# Shaping a minibinder for a Ger(x)C spore germination protein

The target is a Ger(x)C family spore germination C-terminal domain-containing protein from Bacillaceae.

Target sequence: MNTSAVFKGTKFKAVLNRDETRLLNELLNPKKTTLINVGKGKNQFYISAGNTKTDMKIVVPKNKKPYVDVHIKVKGFIEESKKSLYQDRELKEYEKKASIIMSSRTKKFLERLQELNVDPLGLELNYQAKYGVTKKVIDKWEEIYPKLELRVKSEVILKGTCTIY

The starting design, a 91-residue minibinder: EELELELVPADDDDDDDDGALYPRRMYEEDGILHIDLAFFVKGKWTSIPVSIDLEKLKVVSQSEDGSVRATDVIKSPGSDTYVLHFHKVDQ

This is the structural model for those sequences.
């Protein structure tokens, strides 16, 4: 899977590159073993994620800006590591870097979807499940979605490295 | 209704992103979305027609000639958003 085209109705809206397509699929279908690219250039590493979970909760407070809490939990192993054994402190540093990068990458992607006014993740359904399916709720969503504050938190847990033999 | 789009490269990457994709023309007839896709593969633009059944969420026809193939159609639950996936065909 390399790329995707996003449509709203029959109207073309955007092309998602390889990284965005992978991210979309991970958010839609968290059941799978997947390879997560972290970092860039010489500091780049990969995580083999076998247990990804994503939770999205829309909150519309009274008299405050609506937001969505996106919590992504990734458990996996470091791939293509030059070390076969990492100290706990080293793993914690990689976990922190991966969490920051994944949070930023996910937020930027969701911001792009928001700007395009497309909802491939089905956030509107989450909103309707909480507030009902009425014309007022549907119309309110059209007002909320472009302005929805995106609060993304990723938690990466590294179990070690995949052995390179 | 016909939709025309400018061609824009997806990435400026090297060996793992060879599938720039641009729908040049689109029209819908009786629930079937017909798309003329332009792909940039190995320094060459290739046009691949694809037809998608929007109700059944499946690719109904596409050219067999390319190094890129449409695989899945996904509709977002509760919204009018569709995603069409493509992958590079090995060999």

The binder's last strand pairs with a target strand, with Y82, L84 and F86 making backbone hydrogen bonds to target F7, A5 and T3. Binder P23, M26, L33 and I35 cover target F7 and F12, while S76 and T81 hold the target loop around D119.

All structures and binding effects here are computed estimates, untested by experiment. Each mutant alters the working design, the best binder so far.

## Mutant 1

How would P to L at position 77 and F to H at position 86 affect the interaction?

Prediction: They would weaken it greatly. Originally, loop residue P77 touches target L125 and F86 lies against target T3. The mutant has no reliable placement, perhaps through lost loop rigidity or lost hydrophobic packing.

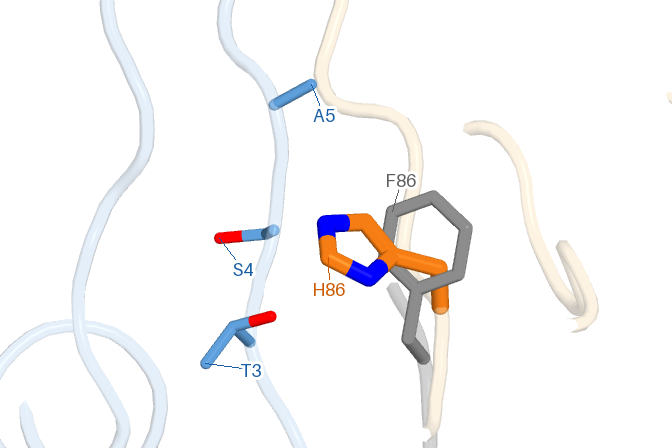
F to H at position 86 near target T3, S4 and A5, with the old side chain gray, the new orange and the target blue. Dashes in these pictures mark polar contacts in a single prediction; the description keeps to bonds found in a majority of the models.

## Mutant 2

How do L to Y at position 3 and H to N at position 85 look for binding?

Prediction: Unremarkable, with binding about unchanged. Loop position 3 stays peripheral. N85 keeps histidine's hydrogen bonds to target S4 and N25, suggesting an amide can do the same job. Neither change is kept.

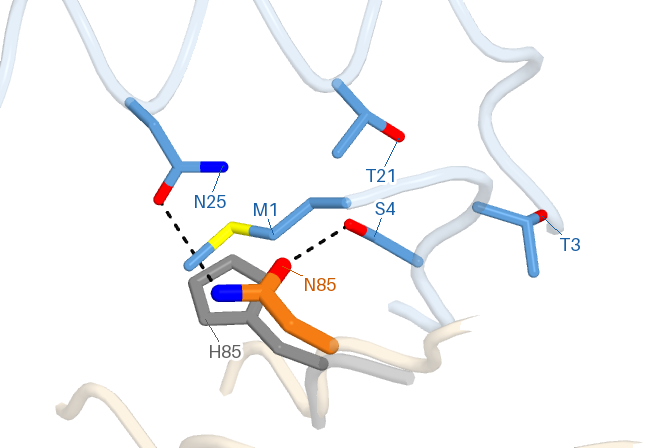
H to N at position 85, near target S4, T21 and N25.

## Mutant 3

Could L to G at position 54 and L to V at position 84 weaken the interaction?

Prediction: Yes, they likely weaken it. Originally, loop residue L54 grazes target T10 and L84 pairs with target A5. The mutant's placement is uncertain; shrinking both side chains may remove hydrophobic support.

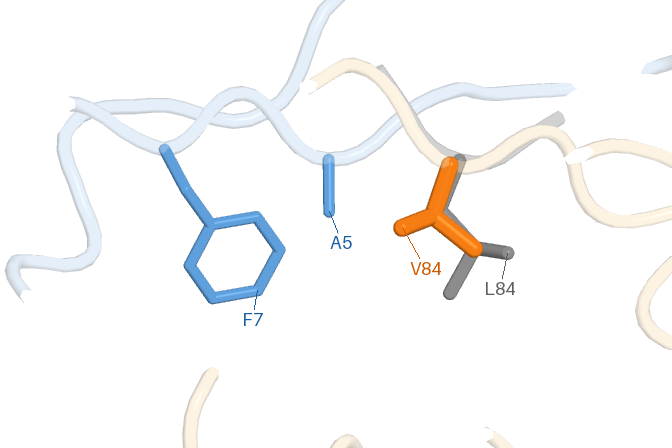
L to V at position 84, near target A5 and F7.

## Mutant 4

With S to T at position 76, Y to Q at position 82 and F to Y at position 86, is the binder stronger or weaker?

Prediction: Much weaker. S76's hydrogen bonds to the target loop and the strand pairing of Y82 and F86 are all at stake. No dependable complex emerges, so the cause stays unresolved.

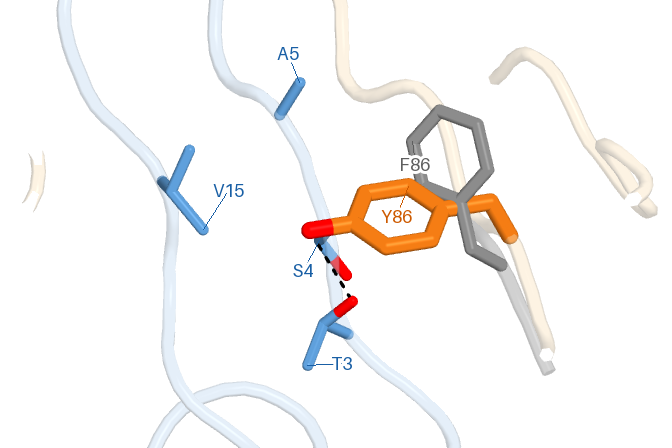
F to Y at position 86, near target T3, A5 and V15.

## Mutant 5

Is binding preserved, improved or reduced following L to V at position 54 and P to V at position 77?

Prediction: Reduced. V77 still touches target L125, but position 54 leaves target T10 and binder L33 loses target F7. Proline's rigidity or leucine's length may matter.

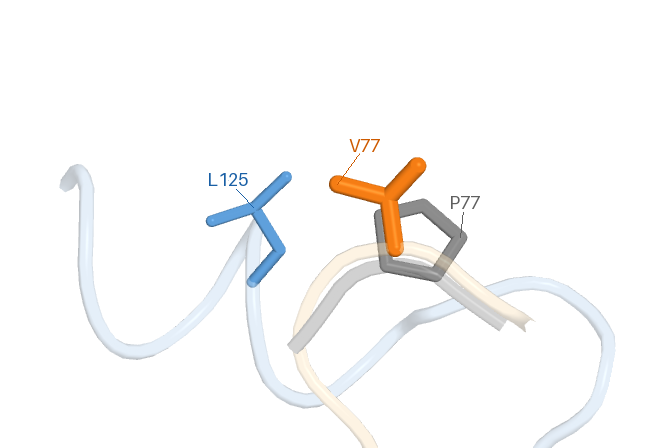
P to V at position 77, beside target L125.

## Mutant 6

How would L to I at position 84 and K to Y at position 88 affect the interaction?

Prediction: They would strengthen it. The binder shifts, and I84 keeps its bond to target A5 while adding contact with target F7. Unlike lysine, Y88 rests against target M1 and bonds to its backbone. Better packing and longer strand pairing plausibly both help. This becomes the working design.

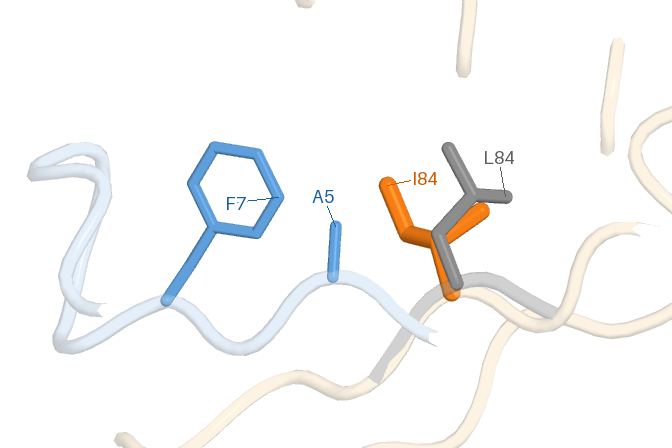
L to I at position 84, near target A5 and F7.

## Mutant 7

How do E to V at position 28 and F to Q at position 39 look for binding?

Prediction: Poor; binding deteriorates. The binder shifts, yet first-strand position 28 still touches target T10, and second-strand position 39 has no lasting contact either way. The contacts leave the decline unexplained.

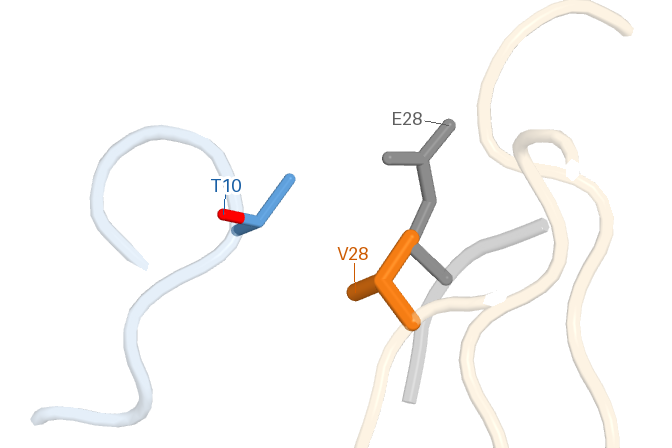
E to V at position 28, beside target T10.

## Mutant 8

Could L to E at position 21 and P to V at position 23 weaken the interaction?

Prediction: Yes, they likely do. On the first strand, V23 retains target F12, but E21 loses leucine's contact with target T3. The binder moves, and its H85 releases target S4. A charge may suit this hydrophobic face poorly.

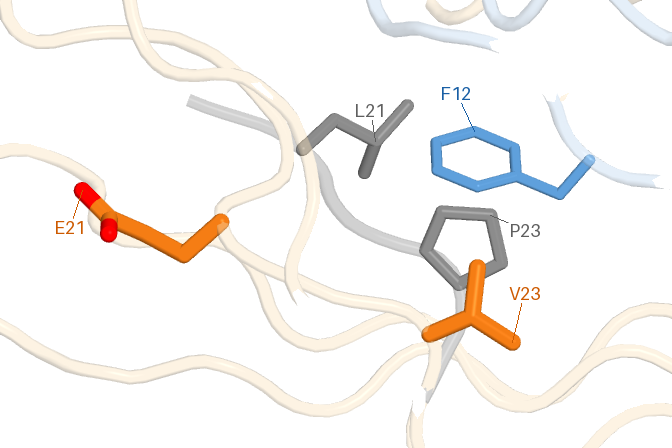
L to E at position 21 and P to V at position 23 near target F12, with the old binder laid onto the new pose.

## Mutant 9

With P to E at position 23 and V to F at position 83, is the binder stronger or weaker?

Prediction: Weaker. E23 still touches target F12. Where last-strand V83 meets target L24, phenylalanine also reaches target V6, L16, V118 and P120. However, the binder shifts, with M26 losing target F12 and L33 losing target F7. The ring may be too bulky, or glutamate unwelcome beside an aromatic.

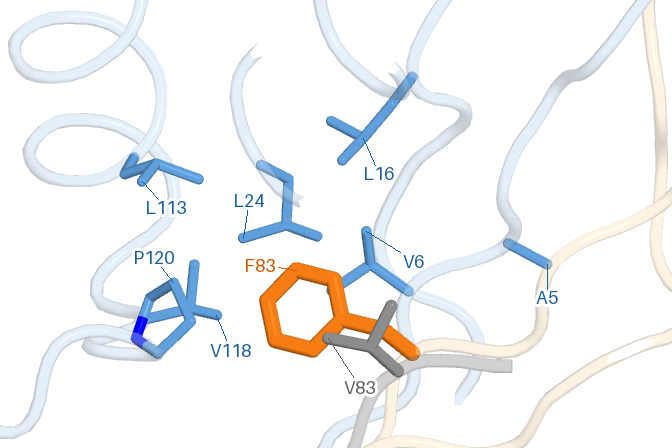
V to F at position 83, among target V6, L16, L24, V118 and P120.

## Mutant 10

Is binding preserved, improved or reduced following D to Y at position 80 and F to E at position 86?

Prediction: Sharply reduced. Beforehand, loop residue D80 touches target K8 and bonds to the backbone of target G9, while F86 pairs with target T3. The mutant finds no convincing position. Charge replacing an aromatic is one suspect; bulk in the loop is another.

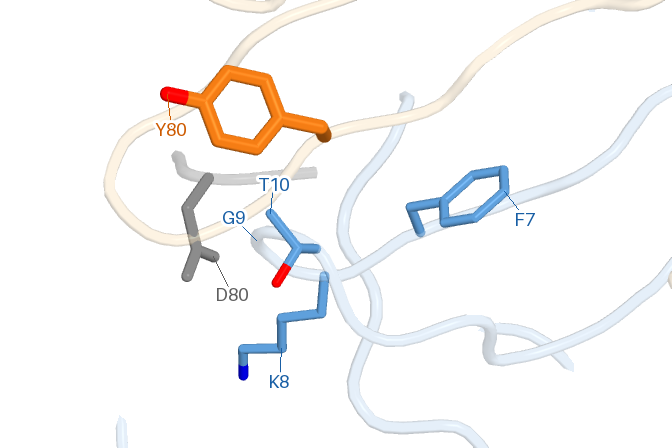
D to Y at position 80 near target K8 and G9, with the mutant laid onto the earlier design's pose.

## Mutant 11

How would I to V at position 35 and T to S at position 81 affect the interaction?

Prediction: They would weaken it. Second-strand V35 no longer reaches target F7. Last-strand S81 keeps threonine's bond to target D119, but the binder shifts and its S76 loses that partner. Each change removes a methyl group, possibly loosening the fit.

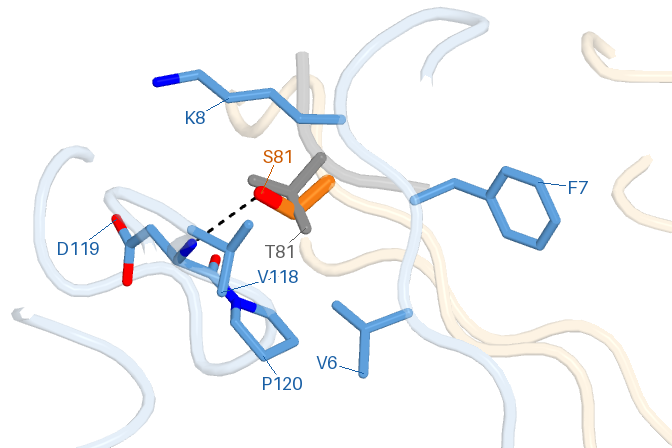
T to S at position 81, near target V118, D119 and P120.

## Mutant 12

How do I to R at position 74 and H to Q at position 85 look for binding?

Prediction: Promising; binding improves. Fifth-strand R74 hydrogen-bonds to target N25 and lies against target L28, where isoleucine makes no lasting contact. Q85 keeps target N25, trading a bond to target S4 for contact with target N2 and T21. Long polar side chains seem to suit this partly polar helix. Both changes carry forward.

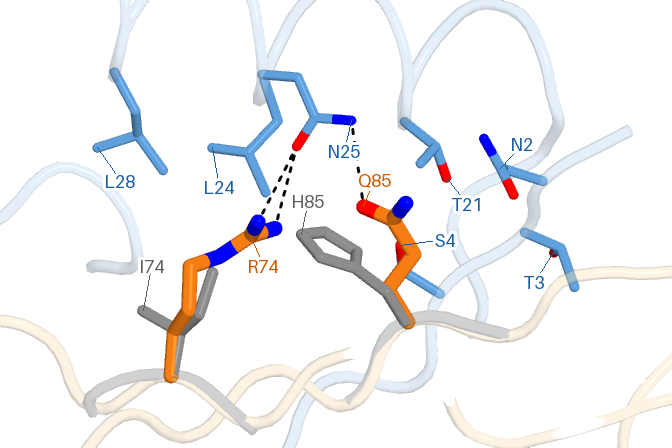
I to R at position 74 and H to Q at position 85, near target T21, N25 and L28.

## Mutant 13

Could Y to S at position 27, E to Q at position 28 and S to A at position 76 weaken the interaction?

Prediction: Unlikely; they should strengthen it. Position 27 stays off the interface, and position 28 now only brushes target T10. A76 gives up serine's hydrogen bonds but still touches target P120, while binder P77 gains target G122. A snugger loop might compensate. All three join the working design.

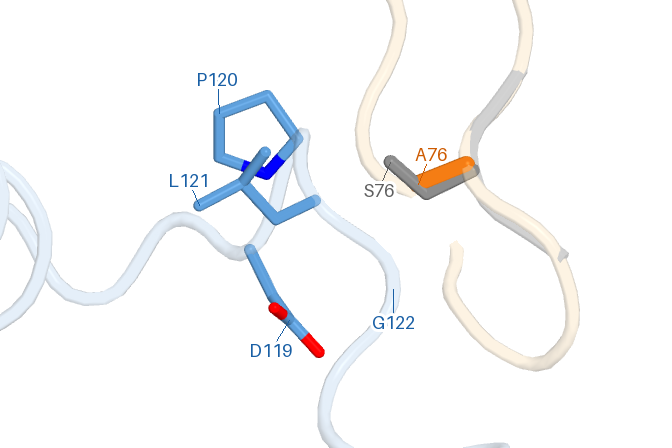
S to A at position 76, near target D119, P120 and G122.

## Mutant 14

With Y to F at position 82 and I to L at position 84, is the binder stronger or weaker?

Prediction: Weaker. Strand pairing survives and F82 gains contact with target F7, but position 84 and binder L33 both lose it. Binder M26 also leaves target F12. Isoleucine's shape may organize this hydrophobic cluster, though the missing hydroxyl could matter too.

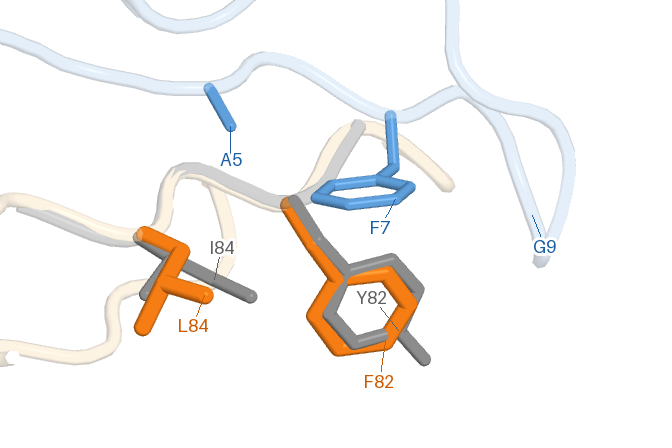
Y to F at position 82 and I to L at position 84, near target A5, F7 and G9.

## Mutant 15

Is binding preserved, improved or reduced following D to Q at position 12 and D to K at position 13?

Prediction: Improved. Neither loop position holds the target before or after. Elsewhere, binder V8 and L21 gain target F12, and F39 replaces L21 against target T3. Less repulsion within the aspartate-rich loop may help indirectly. Both changes are kept.

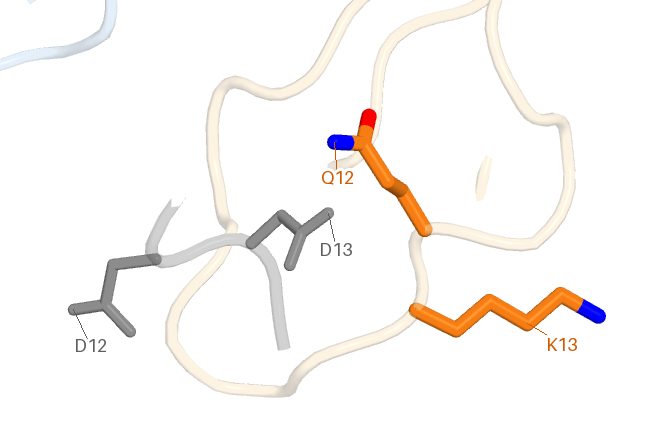
D to Q at position 12 and D to K at position 13, with the old binder laid onto the new pose and no target residue close enough to draw.

## Mutant 16

How would D to E at position 17 and I to F at position 35 affect the interaction?

Prediction: They would weaken it. Loop position 17 stays uninvolved. F35 presses against target F7, which isoleucine now only grazes, but binder V8 and L21 lose target F12 and G19 loses its bond to target T3. The ring may displace its neighbors.

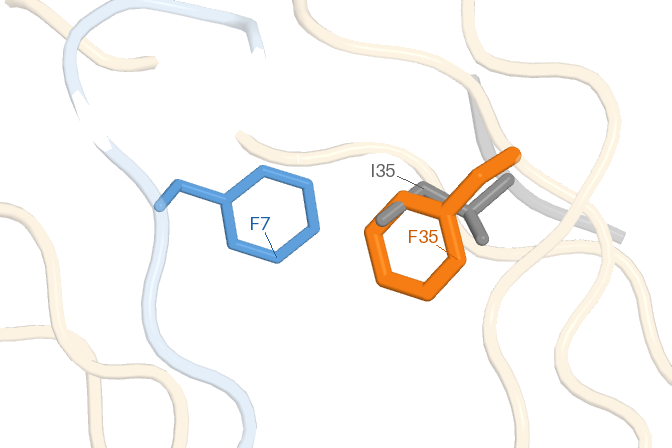
I to F at position 35, beside target F7.

## What this target wants

The best design is mutant 15, predicted to bind far better than the start.

Final sequence: EELELELVPADQKDDDDDGALYPRRMSQEDGILHIDLAFFVKGKWTSIPVSIDLEKLKVVSQSEDGSVRATDVRKAPGSDTYVIQFHYVDQ

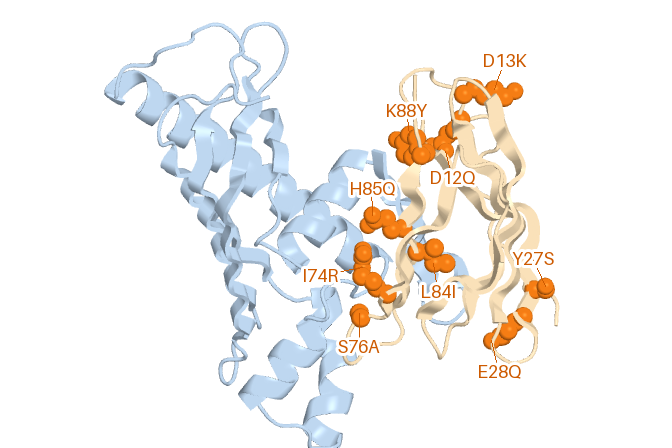
The final complex, with the target pale blue, the binder pale orange and side chains that differ from the start as orange spheres.

The predictions favor a binder strand paired along target M1 to G9, with tyrosine at 82 and 88, isoleucine at 84 and phenylalanine at 86. They favor nonpolar residues at binder 8, 21, 23, 26 and 33 over target F7 and F12, and long polar ones at 74 and 85 facing target N25. Compact A76, P77 and T81 suit the target loop around P120, alongside a less acidic binder loop at 12 and 13.

They disfavor replacing binder F86, charging positions 21 or 23, and placing large rings at 35 or 83, even when those add contacts. Because every mutant combines changes, each single-position preference remains an inference.